Researcher: This antibody Fv covers a patch of strands, helices and loops on large ribosomal subunit protein bL28 from Orientia tsutsugamushi.

Target: MSRVCELTGVSVQSGHNVSHSQRKTKRKFLPNLQNVSLFSDSLKKAFKFKVVARAIRTLDKVGGLDCYLLSASDKILSKFAIEVKKIIKNNGSKSS

Starting antibody: VH: EVQLVESGGGLVQPGGSLRLSCAASGFQVKAYRIHWVRQAPGKGLEWVASIYPLFDDTYYADSVKGRFTISADTSKNTAYLQMNSLRAEDTAVYYCARHGVYGALAYWGQGTLVTVSS VL: DIQMTQSPSSLSASVGDRVTITCRASQSIDNLLAWYQQKPGKAPKLLIYSASGLQSGVPSRFSGSRSGTDFTLTISSLQPEDFATYYCQQMASYPYTFGQGTKVEIK

Backbone model:
Amino acid sequence: MSRVCELTGVSVQSGHNVSHSQRKTKRKFLPNLQNVSLFSDSLKKAFKFKVVARAIRTLDKVGGLDCYLLSASDKILSKFAIEVKKIIKNNGSKSS
Amino acid sequence: EVQLVESGGGLVQPGGSLRLSCAASGFQVKAYRIHWVRQAPGKGLEWVASIYPLFDDTYYADSVKGRFTISADTSKNTAYLQMNSLRAEDTAVYYCARHGVYGALAYWGQGTLVTVSS
Amino acid sequence: DIQMTQSPSSLSASVGDRVTITCRASQSIDNLLAWYQQKPGKAPKLLIYSASGLQSGVPSRFSGSRSGTDFTLTISSLQPEDFATYYCQQMASYPYTFGQGTKVEIK
């Protein structure tokens, strides 16, 4: 799905806007996805992902793309993110 | 808050040695590549060395290979630059820096001055 | 090693001027280029990552662009606080070389 964060699994959801008048309006909240090139230090290259802005801050806290992918569940990652994670794991093994 | 603080600079004679420290706070040094970048007085920036402690992966500029050794002590959350066989051209302010998520050096220390002079 | 040729080496400009600084890589580096600002006596500060990405907290008057191996930093309307030296750096291949720097002086 093109509207799913590749690193967190956040997707399209419904929600309400709270206004100054307290009027409730139903509308679809779309994740604010950004196309970013995230650097893998272990692989010495960048990989393109569609991510929510919040994911970028999380990556910076946990050690960048390498550490995030190594600790993340495959269930929340896109197929491409899982492939990059496998490449990082193989690189860390050295003898592969 | 991410912070990097360099220390250990000073005056040393040619052929001498110094060890610089880069004390990190607000992140675990094990998880990030730490870089040393130097700047001679009135000159530009020169990349010197890096270490990625998680994978024990190091790189050096040709100008310092065989003389400088970068290391990290994860229990002290500190990176080091051991500088041996120092030369006058090694005179510089030495910065340590950490990359951001895009690879560029987003976080820098204040620098420590190394002067190599008779 | 990848060489980064930065030009001009210095320039003088007035407040409000559009300023353009260029770097050329000796080989392809994709978009793996950063721009830094450095004021006298201070550490460098990241302005632009990935050739064109604006670092958080950097004013929107700063922008970066790429054409092949030519990279440009633009200050759309120079401010007094923009007096500094600017450096590019490639991160495609070790050693992660810097350009020689461009000193921007306010007239």

What does that surface offer?

Modeller: The target's strands present hydrophobic V36, L38 and F39, plus charged K44, with D41 in a loop. Its helices contribute L59, D60, D66 and C67. Numbering runs sequentially along each chain, with no antibody scheme. Every structure here is modelled, so each effect on binding is a prediction rather than a measurement.

Researcher: The first step is heavy-chain R33N. The arginine forms a salt bridge with target D41 but lies near the like charge of K44. What happens?

Modeller: The rank is essentially unchanged, so the starting design remains the baseline. Asparagine hydrogen-bonds to D41, while heavy-chain D57 loses its salt bridge to K44. The new bond and reduced repulsion may offset the lost bridges.

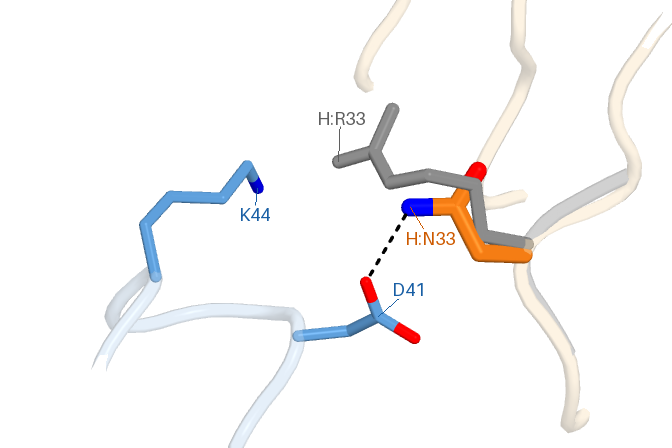
Heavy-chain R33N near target D41 and K44, with the old side chain gray, the new one orange and target residues blue. Throughout, dashed lines are the polar contacts of just the one model drawn; only those that persist from model to model count as bonds in the text.

Researcher: What about heavy-chain Y102S, where the tyrosine rests against target V36 and L38?

Modeller: It ranks far lower, and no reliable binding pose emerges. Serine is probably too small and polar to cover that hydrophobic patch.

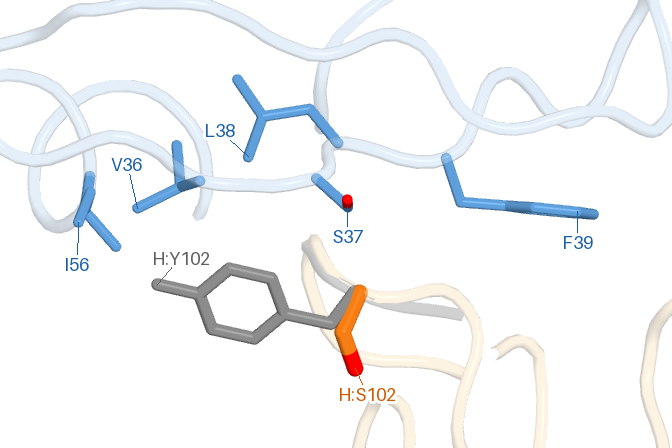
Heavy-chain Y102S with target V36, L38 and I56.

Researcher: Next come heavy-chain F55W and H99Q. The phenylalanine contacts target S42 and G92, and the histidine grazes D41.

Modeller: The pair is computed to be favorable and becomes the baseline. Tryptophan keeps both contacts and adds target L70, and glutamine meets F39, though heavy-chain Y52 leaves target S42. Broader packing may explain the gain, but neither mutation can be credited alone.

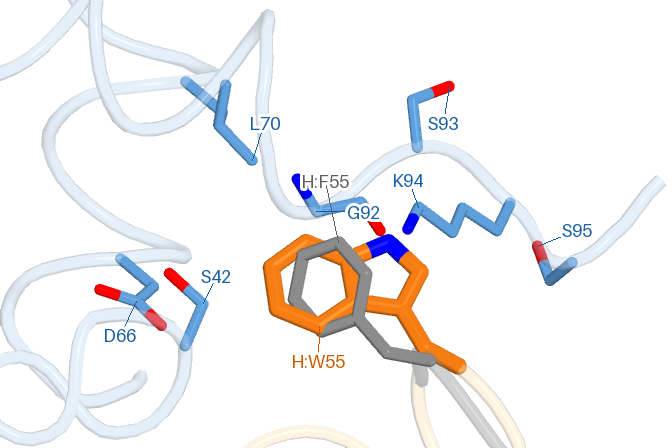
Heavy-chain F55W with target S42, L70 and G92.

Researcher: And heavy-chain Y52W with V101L? The tyrosine touches target D41. The valine sits against L38, L59 and D60, with a backbone hydrogen bond to F39.

Modeller: They are expected to reduce affinity sharply. Tryptophan spreads onto target S42 and D66. Leucine keeps the backbone bond but trades L38 for I56 and G64. The larger side chains may disturb a close fit.

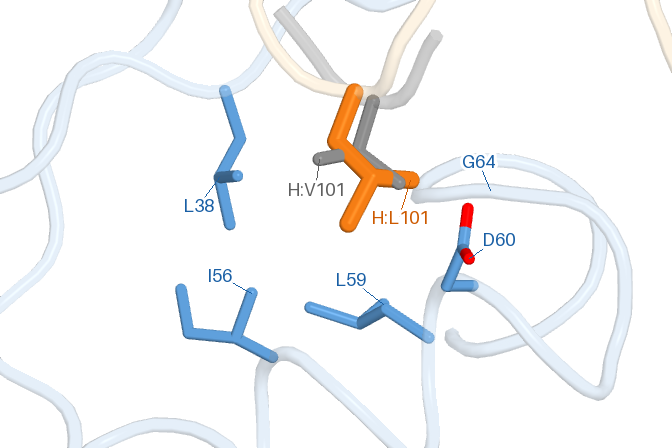
Heavy-chain V101L with target L38, I56, L59 and D60.

Researcher: How do light-chain L32W and Y96F fare? The leucine lies against target F39, while the tyrosine only brushes F39 and K44.

Modeller: That design ranks far below the baseline. Tryptophan contacts target S37 and A46 instead of F39, and phenylalanine makes no lasting contact. Uncovering the target's aromatic ring could be part of the cost.

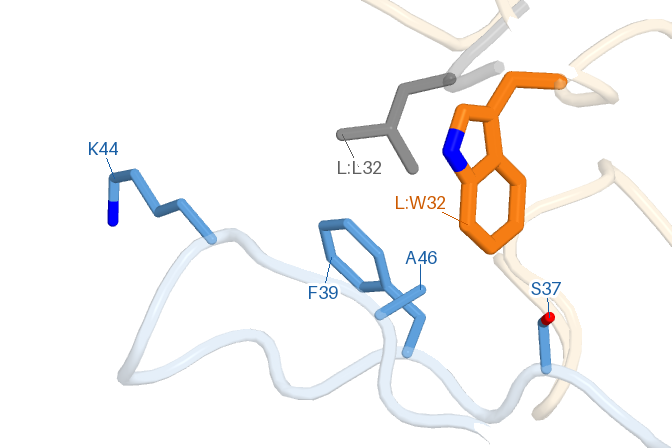
Light-chain L32W with target S37, F39 and A46.

Researcher: Take heavy-chain R33M with light-chain Y94T. The arginine pairs with target D41, and the tyrosine leans on K44.

Modeller: This step is computed to be strongly unfavorable. Methionine touches D41 without pairing charges, threonine loses contact, and the bridge from heavy-chain D57 to target K44 disappears. Since asparagine can replace this arginine, the cost may lie in losing either a polar partner for D41 or the packing around K44.

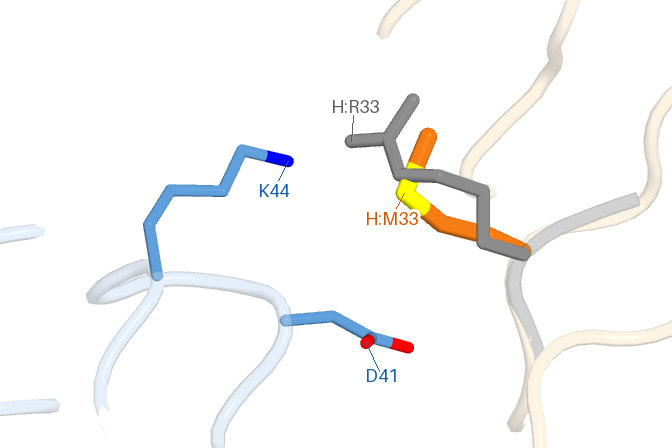
Heavy-chain R33M with target D41 and K44.

Researcher: What of heavy-chain Y32Q, W55Q and Y102I together? Y32 hydrogen-bonds to the target backbone at L59, D60, K61 and G63. The tryptophan contacts target S42, L70 and G92, and the other tyrosine covers L38.

Modeller: The combination ranks lower. Heavy-chain Q32 only skims target D60 and G63, the other glutamine retains just S42, and isoleucine shifts to I56. A new salt bridge from light-chain D30 to target K48 apparently cannot make up for the lost aromatic contacts.

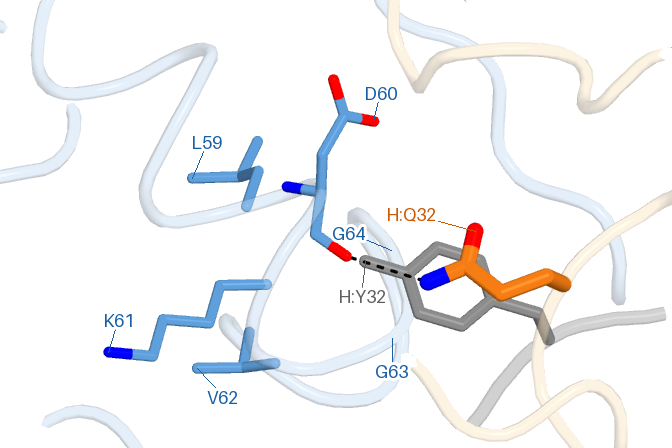
Heavy-chain Y32Q with target L59 through G64.

Researcher: Consider heavy-chain R98K and G103F. The arginine engages both the charge and backbone of target D60, and the glycine just reaches F39.

Modeller: Affinity is expected to be greatly reduced, and the antibody has no dependable placement. Lysine may not reproduce arginine's bonding, or phenylalanine may lack room, but the two effects cannot be separated.

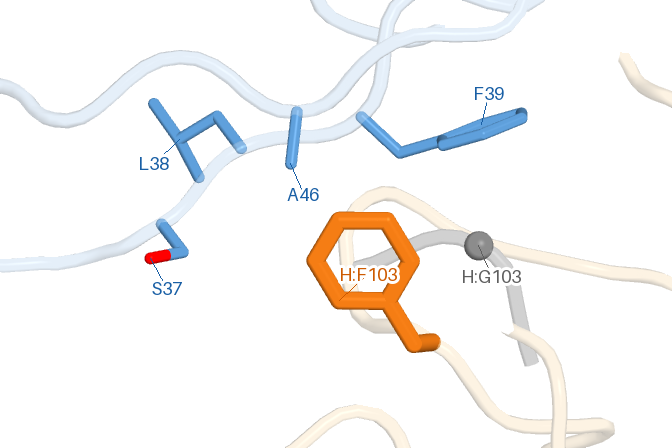
Heavy-chain G103F with target S37, L38 and F39.

Researcher: How about heavy-chain Y32D and Y107W with light-chain L32H? The first tyrosine bonds to the target backbone around D60, the second bonds to D60 itself, and the leucine contacts F39.

Modeller: They are computed to be highly unfavorable, leaving the pose uncertain. Placing aspartate near acidic target D60 is one plausible cause among the three changes.

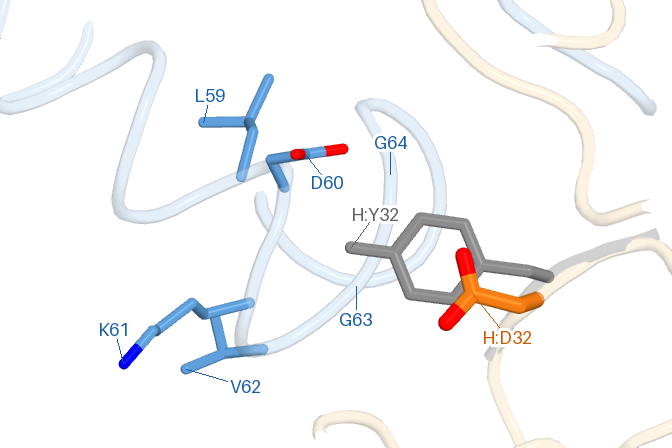
Heavy-chain Y32D, laid onto the earlier design's pose, with target L59 through G64.

Researcher: Light-chain M91V alters a residue in faint contact with target F39. Does it matter?

Modeller: It ranks lower. Valine's contact is just as faint, while heavy-chain V101 loses target L38 and heavy-chain Y102 gains target V36. That suggests an indirect effect on how the heavy-chain CDR-H3 loop sits.

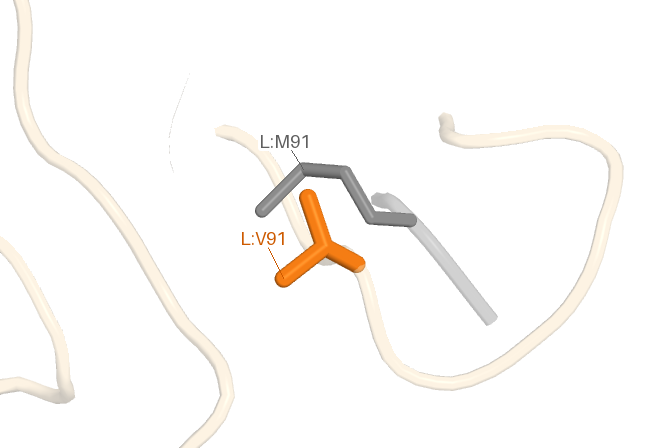
Light-chain M91V, with no target residue close enough to draw.

Researcher: And heavy-chain L54P, where the leucine grazes target C67?

Modeller: It ranks about level, so the baseline keeps leucine. Proline has no persistent contact, although heavy-chain R33 gains hydrogen bonds with target D41 and packing against K44. The leucine's contact seems to contribute little.

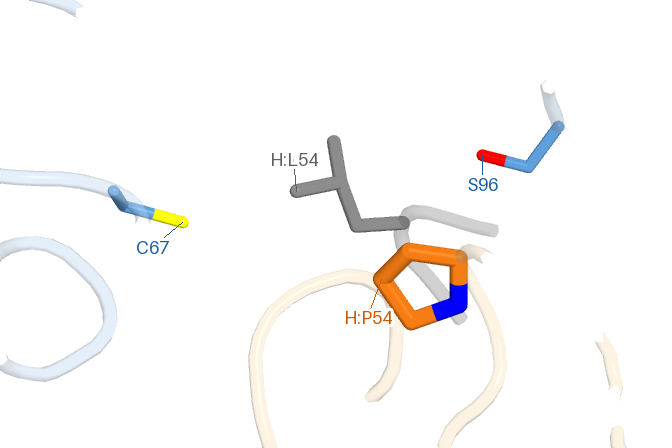
Heavy-chain L54P with target C67 and S96.

Researcher: What follows from heavy-chain F27L with Y102G? The phenylalanine has no stable target contact, and the tyrosine covers target L38.

Modeller: The design ranks much lower, without a trustworthy pose. This echoes the serine mutation and points to the missing tyrosine ring, though F27L may contribute.

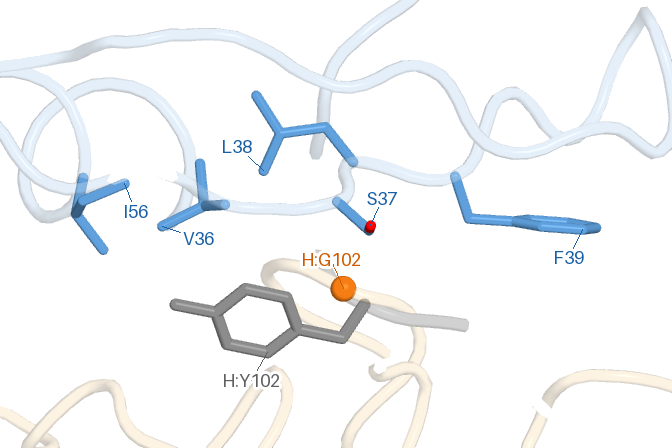
Heavy-chain Y102G with target V36, L38 and I56.

Researcher: Heavy-chain Y52H changes a ring that lies against target D41. How does that fare?

Modeller: It is expected to enhance affinity and joins the baseline. Histidine still touches D41, while heavy-chain W55 loses target S42 and G92. A smaller polar ring may suit this acidic spot, but the contacts do not explain the gain.

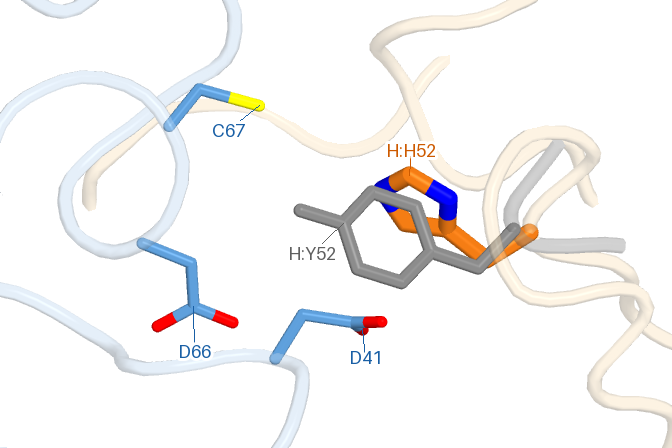
Heavy-chain Y52H with target D41, D66 and C67.

Researcher: Now take heavy-chain A31Y and P53L with light-chain A92G. The heavy-chain alanine brushes target V62, G63 and C67, the proline has no regular contact, and the light-chain alanine skims target K44.

Modeller: This ranks higher, and all three are carried forward. Tyrosine settles against target C67, while the other two hold no contact. Heavy-chain W55 now hydrogen-bonds to target D41 and packs against it and S42. Both direct packing and loop adjustment may help, though no mutation is isolated.

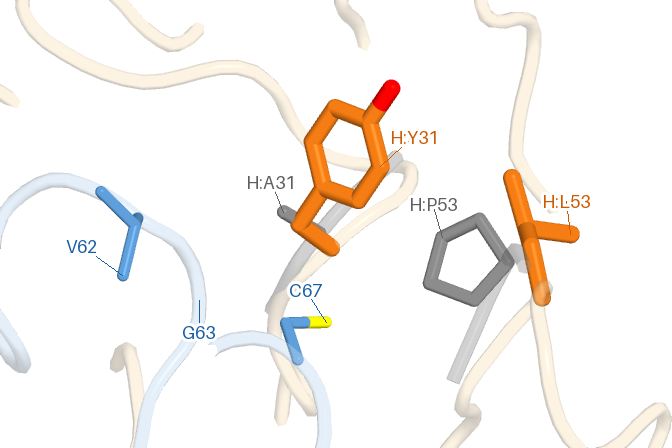
Heavy-chain A31Y and P53L with target V62, G63 and C67.

Researcher: What about heavy-chain Y32H, W55K and R98H? The tyrosine bonds to the target backbone at D60 and G63, the tryptophan contacts D41, S42 and D66, and the arginine pairs with D60.

Modeller: Together they are computed to be very unfavorable. Lysine forms salt bridges with target D41 and D66, but heavy-chain H98 scarcely reaches D60, and heavy-chain H32 loses the bond to G63. The new charge pairs seem unable to repay these losses and the reduced packing nearby.

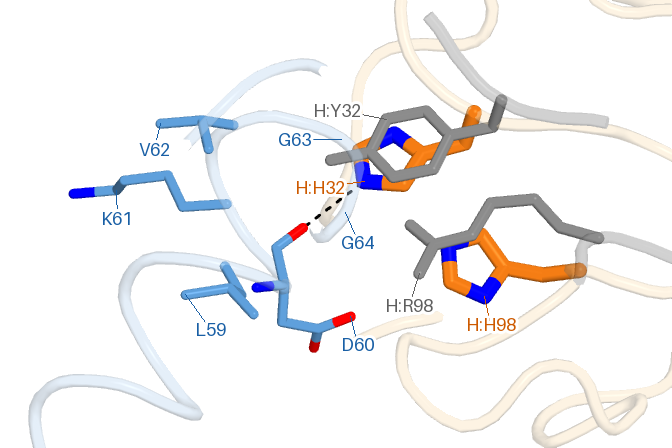
Heavy-chain Y32H and R98H with target L59 through G64.

Researcher: And heavy-chain D57H, where the aspartate forms a salt bridge with target K44?

Modeller: It is expected to reduce affinity. Histidine hydrogen-bonds to K44 and touches S42, while heavy-chain W55 switches its hydrogen bond from target D41 to D66. The lost charge pair may matter, but heavy-chain R33N loses it without a net penalty, so the rearrangement could count too.

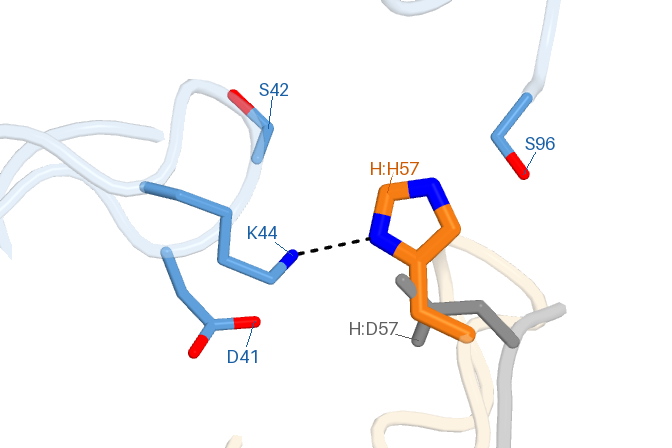
Heavy-chain D57H with target D41, S42 and K44.

Researcher: Heavy-chain W55L replaces the ring that bonds to target D41 and rests on D41, S42 and D66. What is the result?

Modeller: It ranks far lower. Leucine still touches D41 and S42, but loses the hydrogen bond and the D66 contact. This polar patch probably prefers a side chain with both reach and a hydrogen-bond donor.

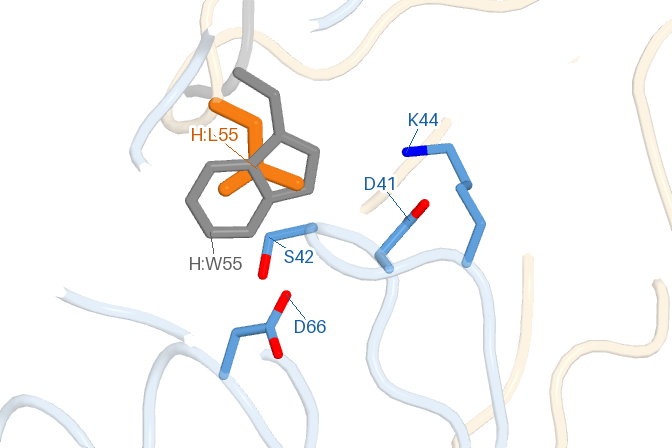
Heavy-chain W55L with target D41, S42 and D66.

Researcher: Which design is best overall?

Modeller: The one carrying heavy-chain A31Y, Y52H, P53L, F55W and H99Q with light-chain A92G. It ranks far higher than the start, and its interface is predicted with confidence.

Final antibody: VH: EVQLVESGGGLVQPGGSLRLSCAASGFQVKYYRIHWVRQAPGKGLEWVASIHLLWDDTYYADSVKGRFTISADTSKNTAYLQMNSLRAEDTAVYYCARQGVYGALAYWGQGTLVTVSS VL: DIQMTQSPSSLSASVGDRVTITCRASQSIDNLLAWYQQKPGKAPKLLIYSASGLQSGVPSRFSGSRSGTDFTLTISSLQPEDFATYYCQQMGSYPYTFGQGTKVEIK

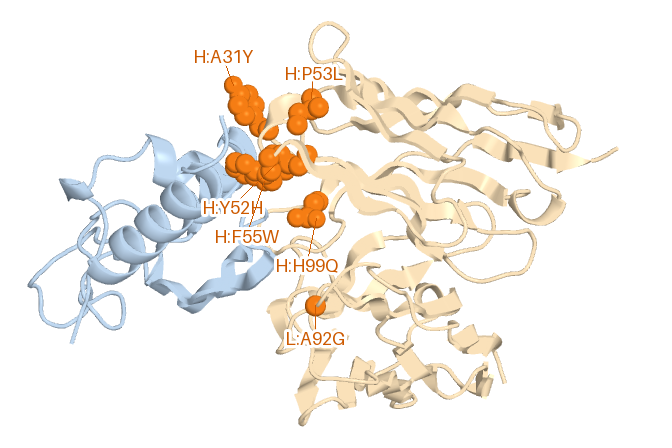
The whole final complex, with the target pale blue, the antibody pale orange and side chains that differ from the start as orange spheres.

Researcher: So what does this target want from a binder?

Modeller: The predictions favor hydrophobic cover for target L38 and F39, from compact heavy-chain V101, aromatic heavy-chain Y102 and light-chain L32. Around target D60, they favor a salt bridge from heavy-chain R98 and hydrogen bonds from heavy-chain Y32 and Y107, although the evidence there comes from combined mutations.

Target D41 is best served in the models by polar rings and donors: heavy-chain H52, W55 and Q99, plus R33, where asparagine is also tolerated. Target K44 suits acidic heavy-chain D57, with packing from heavy-chain Y59 and light-chain Y94, while heavy-chain Y31 extends the cover to target C67.

The predictions argue against shrinking heavy-chain Y102, putting leucine at heavy-chain 55 or histidine at 57, and shortening light-chain M91 to valine. More tentatively, they disfavor extra bulk beside target L38 and F39, and negative charge near D60.